# Editing a minibinder against an HTH bat-type domain-containing protein

Target, an HTH bat-type domain-containing protein: MDEGQCMREVTLSWERDALAHTSLAQLDDVVERLAIMGNLLITSEGVRQIVVPVYRDGKGVEDLANIDFIDVEEQVNERDSDALVVWNTHPLVCLASATENVHVLVPSEFVDGGIDITIRGLPKAVADFVRLSKAFIPPGNVKVRNITEQKDTLAELLTQRQHECFKLAARYGYYEEPKAITMQALAEIMDIARSTYQEHLQSAEQTILRWVSEQQND

Starting minibinder and first template: MELTLSDPAIVRRVVAKMLSYYSKNNSPEGRRELKEFLERLRAAYADDPEMPDYLSRAIEQVEEGE

Predicted starting complex, target first:
């Protein structure tokens, strides 16, 4: 029986109405979208995050830095990059650190006044996080998925670097039309040259497409 | 209860962290957020022998900080 203890994955969603009367509403005044690309440091006092903002008309990094739970620590002022390193002290973001045995997955995103947060962990810990979230700022939607034994086919097909590059590109909308992120911005997030990122990504794409083609042939 | 956690010690740890956070970031909106959180937890733990008194004291601490 292959039914050992399974991990649980939950996506919690808040719409604008749920956040409008909270301190998170300050984000809606500054950005249309804030993509959280990674958590560099997670502590009980705050989270250092890499983010990519899409500002509302007339707003900029100075307005984001004025939000009382955000400190902008670095900005990448290169031609194709909008990425920032921020220190985020909002208690909703820090709530996971108080709940052992859960991990906040990336990407999480603030869009049009709302937030989606995905967590993964042991069933009891995930349930505790959901309960804490409901008590703090009730989400409008909670989607639960049990994670049973699953093989990560891409991790077996790709080198570690290829897999990292492909996942980042897919996560942040590189494969959308129009693209939601540039290759330069992706490379900067990984702290590698654009040409190196392109080589890894092209190799990953070739491998994936070859694999898919082989699955289609009888 | 729907909102009760698997271990009451987690509730105490979270409350302590939230009190500390909002004491450093004291605003009317923050105090309201914290008070509502504590009130929902107190309602969830209404049948617990110790938690209602603990949470009532935490709420009083928030109100005294106004």
């Amino acid at each position: 029986m292959d039914e050992g203890q399974c991990m649980r994955e939950v996506t919690l969603s808040w719409e604008r109405d749920a956040l409008a009367h909270t301190s998170l509403a300050q984000l809606d005044d500054v950005v249309e979208r804030l993509a959280i690309m990674g958590n560099l440091l997670i502590t009980s006092e705050g989270v250092r995050q890499i983010v990519v903002p899409v500002y509302r008309d007339g707003k900029g990094v100075e307005d984001l830095a004025n939000i009382d739970f955000i400190d902008v620590e670095e900005q990448v002022n290169e031609r194709d990059s909008d990425a920032l390193v921020v220190w985020n002290t909002h208690p909703l973001v820090c709530l996971a650190s108080a709940t052992e045995n859960v991990h906040v997955l990336v990407p999480s995103e603030f869009v049009d006044g709302g937030i989606d947060i995905t967590i993964r962990g042991l069933p009891k810990a995930v349930a505790d996080f959901v309960r804490l979230s409901k008590a703090f700022i009730p989400p409008g939607n909670v989607k639960v998925r049990n994670i049973t034994e699953q093989k990560d086919t891409l991790a077996e097909l790709l080198t570690q670097r290829q897999h990292e590059c492909f996942k980042l590109a897919a996560r942040y909308g590189y494969y959308e039309e129009p693209k939601a992120i540039t290759m330069q911005a992706l490379a900067e997030i990984m702290d590698i040259a654009r040409s190196t990122y392109q080589e890894h990504l092209q190799s990953a794409e070739q491998t994936i497409l070859r694999w898919v083609s082989e699955q289609q042939n009888d | 209860m729907e909102l009760t956690l698997s271990d009451p010690a987690i509730v105490r740890r979270v409350v302590a962290k939230m009190l500390s956070y909002y004491s450093k970031n004291n605003s009317p909106e923050g105090r309201r957020e914290l008070k509502e959180f504590l009130e929902r937890l107190r309602a969830a733990y209404a049948d617990d022998p110790e938690m209602p008194d603990y949470l009532s004291r935490a709420i009083e601490q928030v109100e005294e900080g106004e």

Every structure and binding outcome described here was predicted by computation, not measured.

## 1. M18R + Y22F

M18R + Y22F yielded a binder predicted to grip the target far less firmly than the template. In helix 1, M18 had rested on target P91 and F136, and Y22 on P91. The mutant had no reliable pose to inspect. Placing a charge on that nonpolar patch may have been costly, though the lost tyrosine hydroxyl could also have mattered.

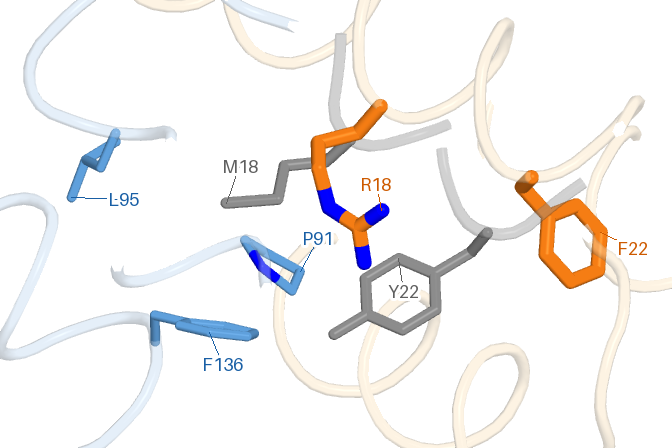
M18R + Y22F near target P91, L95 and F136, with old side chains gray, new ones orange and target residues blue. Throughout, dashed lines are the polar contacts of just the one model drawn; a bond that most other predictions lack is treated as absent in the text.

## 2. L5A + E36I

Between L5A + E36I and the template, predicted binding favored the template. L5, in the N-terminal loop, had packed against target D128, R131 and L132. Alanine only grazed R131, and binder V14 lost target L132. Position 36 in helix 2 made no lasting contact either way, so the shortened loop side chain seemed the likelier cause.

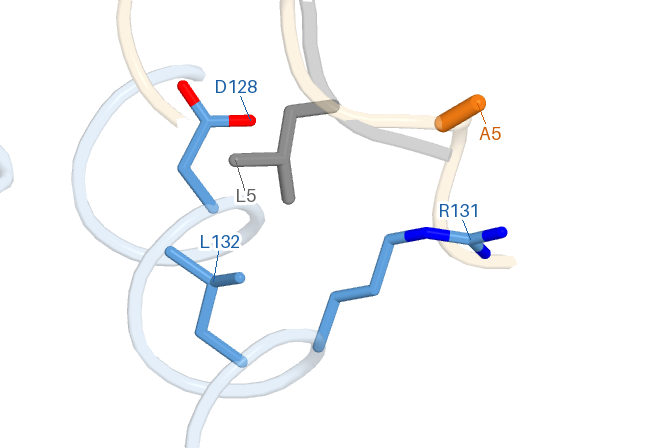
L5A beside target D128, R131 and L132.

## 3. L3M + L41V

The takeaway for L3M + L41V was that predicted binding deteriorated sharply. Loop residue L3 had brushed target R131 and K134, and L41 in helix 2 had brushed target A135. No trustworthy pose emerged, and such light contacts did not explain so large a loss.

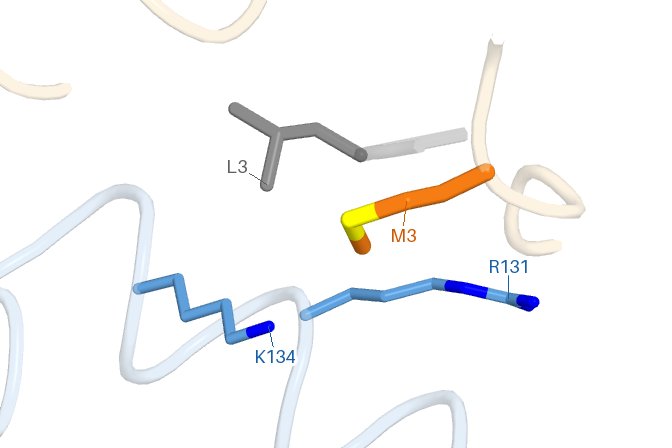
L3M near target R131 and K134, with the mutant laid onto the template's pose.

## 4. E2D + K24R

E2D + K24R gave a binder expected to hold the target more firmly than the template. The shorter D2 gave up the loop's backbone hydrogen bond from position 2 to target R131, while neighboring L3 settled against target A135. In helix 1, R24 kept the lysine's salt bridge to target E45. Both edits preserved charge, and neither could be credited alone. This mutant became the template.

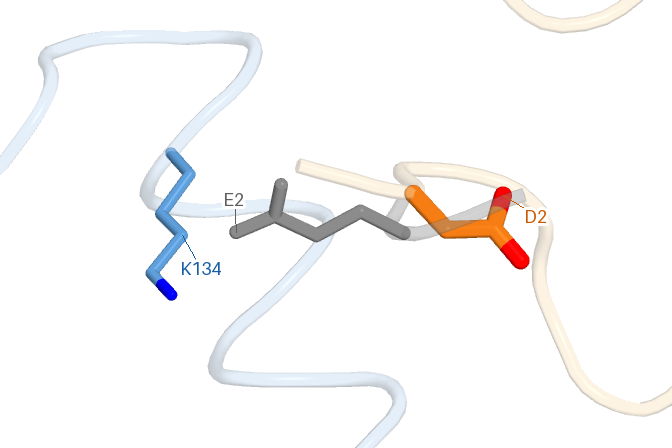
E2D beside target K134.

## 5. L5K + S6A

In predicted binding, L5K + S6A fell far behind the template. K5 only skimmed target K124, D128 and R131, abandoning L132. A6 still touched target D128, but without the serine's side-chain and backbone hydrogen bonds. A new salt bridge from binder R13 to target E100 apparently could not make up for the loosened loop.

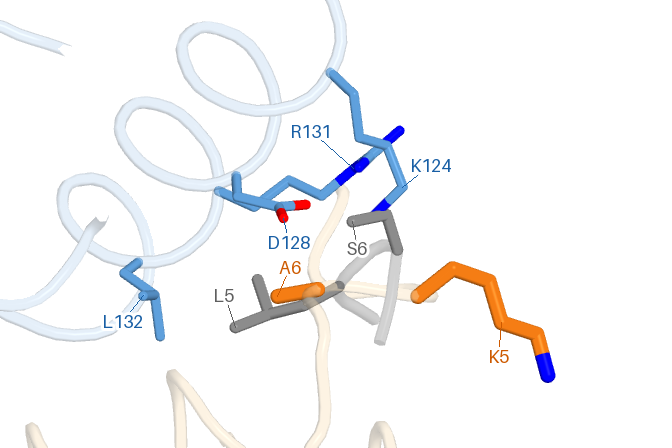
L5K + S6A among target K124, D128, R131 and L132.

## 6. L5K + K35L

With L5K + K35L, modelled binding deteriorated. Position 35 in helix 2 had no steady target contact before or after. K5 traded the leucine's packing for a faint touch on target R131, and the unedited S6 lost its backbone hydrogen bond to target D128. Lysine probably suited this site poorly, bringing a positive charge near an arginine.

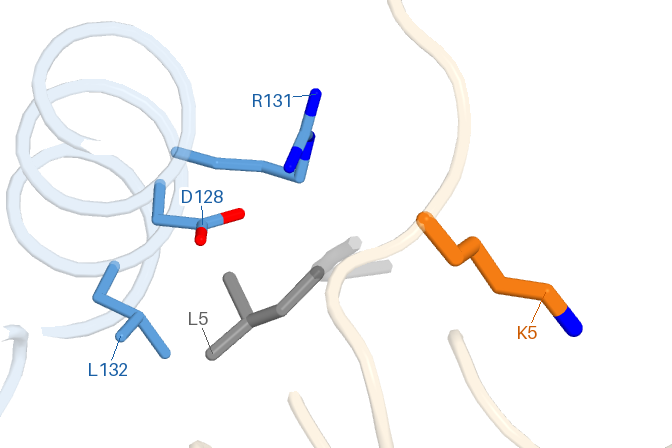
L5K beside target D128, R131 and L132.

## 7. Y21F + E33D

Y21F + E33D produced a binder predicted to grip much less firmly than the template. In helix 1, F21 stayed on target T89 and P91 and added C94. In helix 2, D33 kept the hydrogen bonds to target S23 and added packing on T22 and F136. These local contacts did not explain the drop. Farther away, however, binder L3 lost target A135 and L5 lost target D128 and R131, suggesting that the binder had shifted.

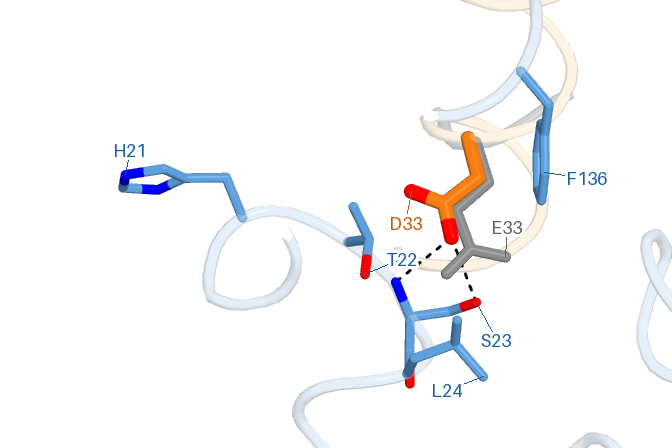
E33D with target H21, T22, S23, L24 and F136, the old binder laid onto the new pose.

## 8. Y21E + R40Y

For Y21E + R40Y versus the template, the computed advantage went to the template by a wide margin. Y21 had lain on target T89 and P91. R40, in helix 2, had hydrogen-bonded to the backbone of target A135 and F136 and packed on A135 and P138. The mutant's pose was uncertain. Glutamate lacks the ring's packing surface, and tyrosine cannot donate hydrogen bonds as arginine does, so either edit could have hurt.

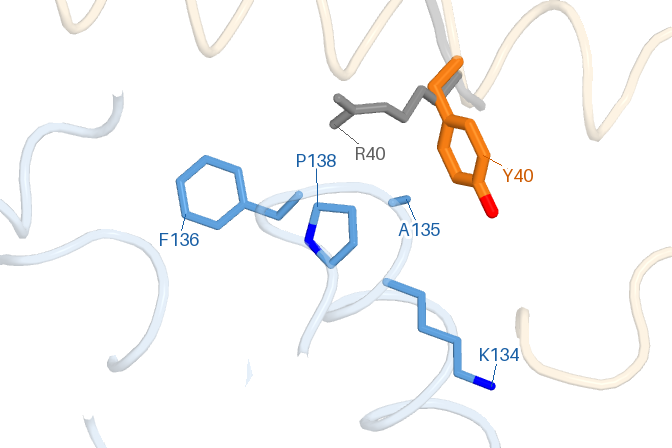
R40Y near target K134, A135, F136 and P138, with the mutant laid onto the template's pose.

## 9. I10T + F37L

The verdict on I10T + F37L was a steep decline in predicted binding. In helix 1, T10 packed on target T99, which isoleucine had only grazed. In helix 2, L37 kept target A135 and F136 but no longer reached L132, and binder L41 lost target A135. Leucine may have underfilled the hydrophobic space that the ring had occupied.

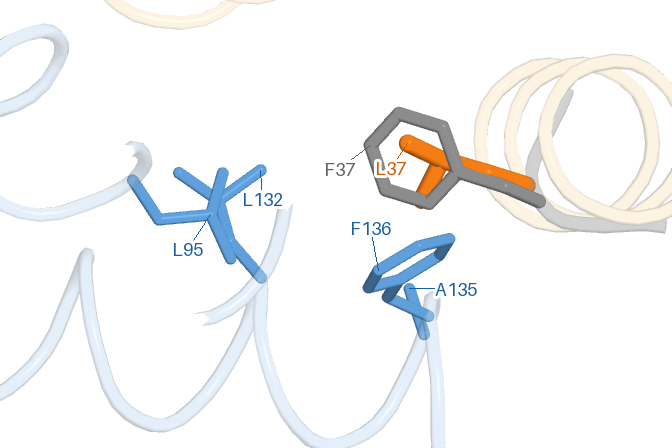
F37L against target L95, L132, A135 and F136.

## 10. L3Y + R13L

L3Y + R13L yielded a binder modelled as holding far more weakly than the template. L3 had packed on target K134 and A135, and R13 in helix 1 had hydrogen-bonded to the backbone of target A98. Leucine's side chain cannot make that bond, and tyrosine may have crowded the loop, but without a dependable pose both ideas remained conjecture.

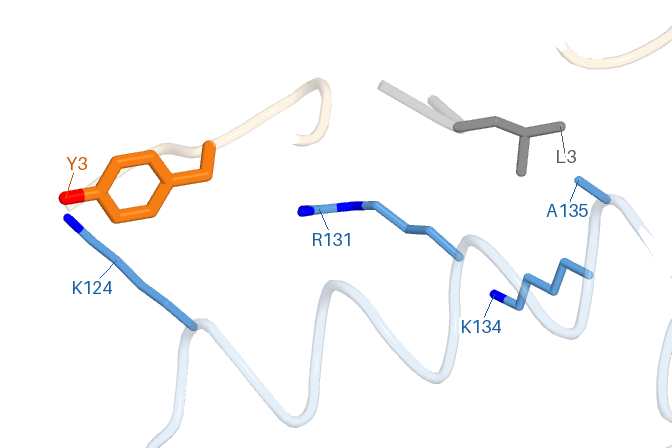
L3Y near target K124, R131, K134 and A135, with the mutant laid onto the template's pose.

## 11. M18F + E29I

Set against the template, M18F + E29I had the advantage in predicted binding. F18 covered the same target residues as methionine, P91, L95 and F136, with a larger, more rigid side chain. In helix 2, I29 packed on target T22 and S23, where glutamate had found no steady partner. Better nonpolar packing at either site could have explained the gain. Both edits were carried into the new template.

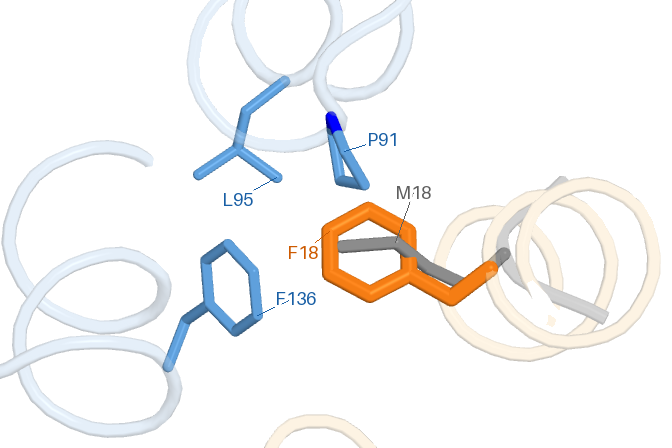
M18F against target P91, L95 and F136.

## 12. G30N + E36R

The upshot of G30N + E36R was weaker predicted binding. In helix 2, N30 made a new hydrogen bond to target D68, while R36 lost the glutamate's slight touch on target A135. Elsewhere, binder L3 left target A135 and L5 left target D128 and L132. The new bond may have come at the expense of loop packing.

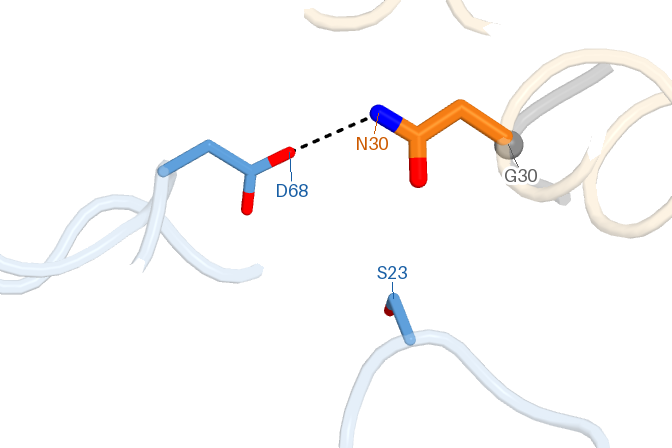
G30N near target S23 and D68.

## 13. L5K + S6A

L5K + S6A, repeated on the newer template, gave a binder expected to grip less firmly than that template. K5 again merely brushed target K124, D128 and R131, and A6 packed on target D128 and L132 without the serine's hydrogen bonds. Binder V14 and F37 also lost target L132, hinting that the loop supported the helices' packing.

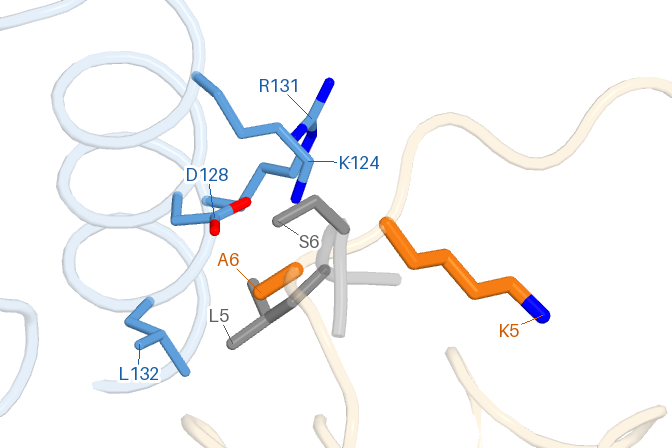
L5K + S6A with target K124, D128, R131 and L132.

## 14. Y21F + N25R

Between Y21F + N25R and the template, the prediction strongly favored the template. F21 left target T89 and lay on S44, E45, P91 and C94. Loop residue N25 had scarcely met target D68, whereas R25 hydrogen-bonded to its backbone and to target T89, and formed a salt bridge with target D71. Yet binder L3 and L5 lost packing, as in the earlier Y21F mutant. That pointed toward the missing hydroxyl without isolating it.

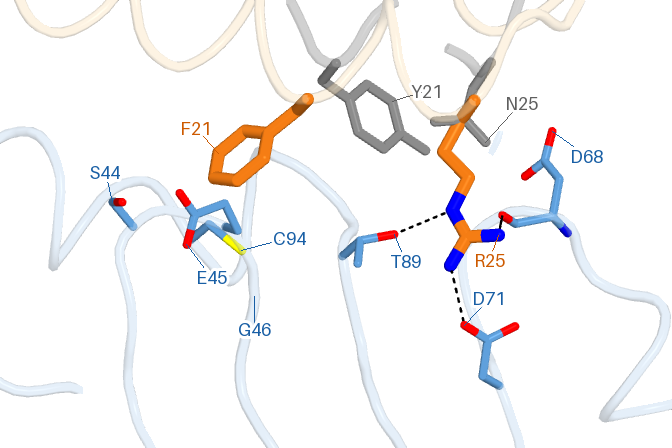
Y21F + N25R among target S44, E45, G46, D68, D71, T89 and C94.

## 15. L5K + E36R

For L5K + E36R, the takeaway was that computed binding deteriorated. K5 kept only a glancing contact with target R131, and R36 had no stable partner. Binder S6 gained a hydrogen bond to target R131 but lost its backbone bond to D128, and binder R32 lost its bond to target H21. Once more, losing the leucine seemed to unsettle the loop.

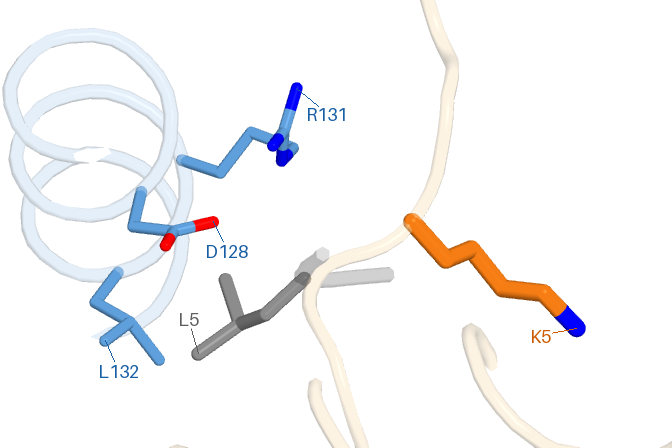
L5K near target D128, R131 and L132.

## 16. L5K + E33N

L5K + E33N yielded a binder predicted to hold far less firmly than the template. K5 again barely reached target R131. The shorter, neutral N33 stayed on target T22 but exchanged the glutamate's hydrogen bonds to S23 for a bond to the H21 backbone. Disturbing the loop and helix 2 together may have compounded the loss.

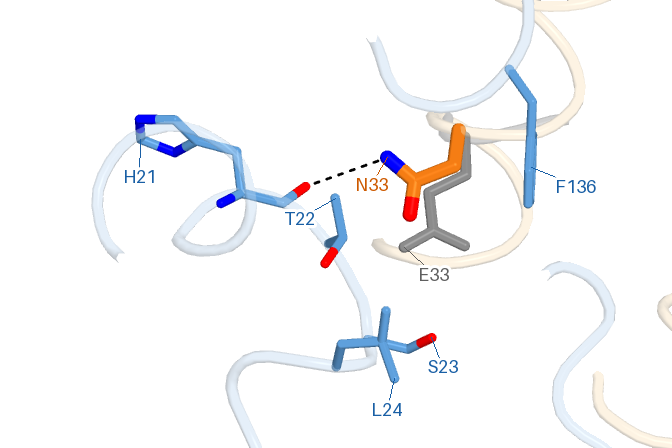
E33N beside target H21, T22, S23, L24 and F136.

## What this target wants from a binder

The best design carried E2D + K24R + M18F + E29I and was predicted to bind far better than the start, with a confidently modelled interface.

Final sequence: MDLTLSDPAIVRRVVAKFLSYYSRNNSPIGRRELKEFLERLRAAYADDPEMPDYLSRAIEQVEEGE

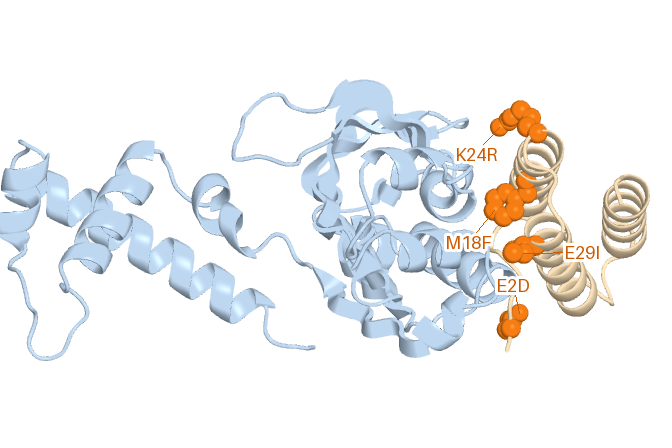
The final complex, with the target pale blue, the binder pale orange and side chains that differ from the start as orange spheres.

Edits always came in pairs, so preferences at single positions were inferences. The predictions favored large hydrophobic side chains at the center: binder F18 on target P91, L95 and F136, and binder F37 on target L132, A135 and F136. Around them, binder V14 covered target L95 and L132, Y21 and Y22 lay on target P91, and I29 met target T22 and S23.

In the N-terminal loop, the predictions favored leucines at 3 and 5, packed along the target helix running through D128 to A135, and serine at 6 to hydrogen-bond with target D128. In helix 2, they favored keeping E33 for target S23, and arginines at 32 and 40 for the target backbone at H21 and at A135 and F136, respectively.

The predictions argued against lysine or alanine at binder position 5, charged residues at 18 or 21, loss of the Y21 hydroxyl, and shorter side chains at 33 or 37. They also gave no support to adding polar contacts around target D68 when the loop's hydrophobic packing was lost in exchange.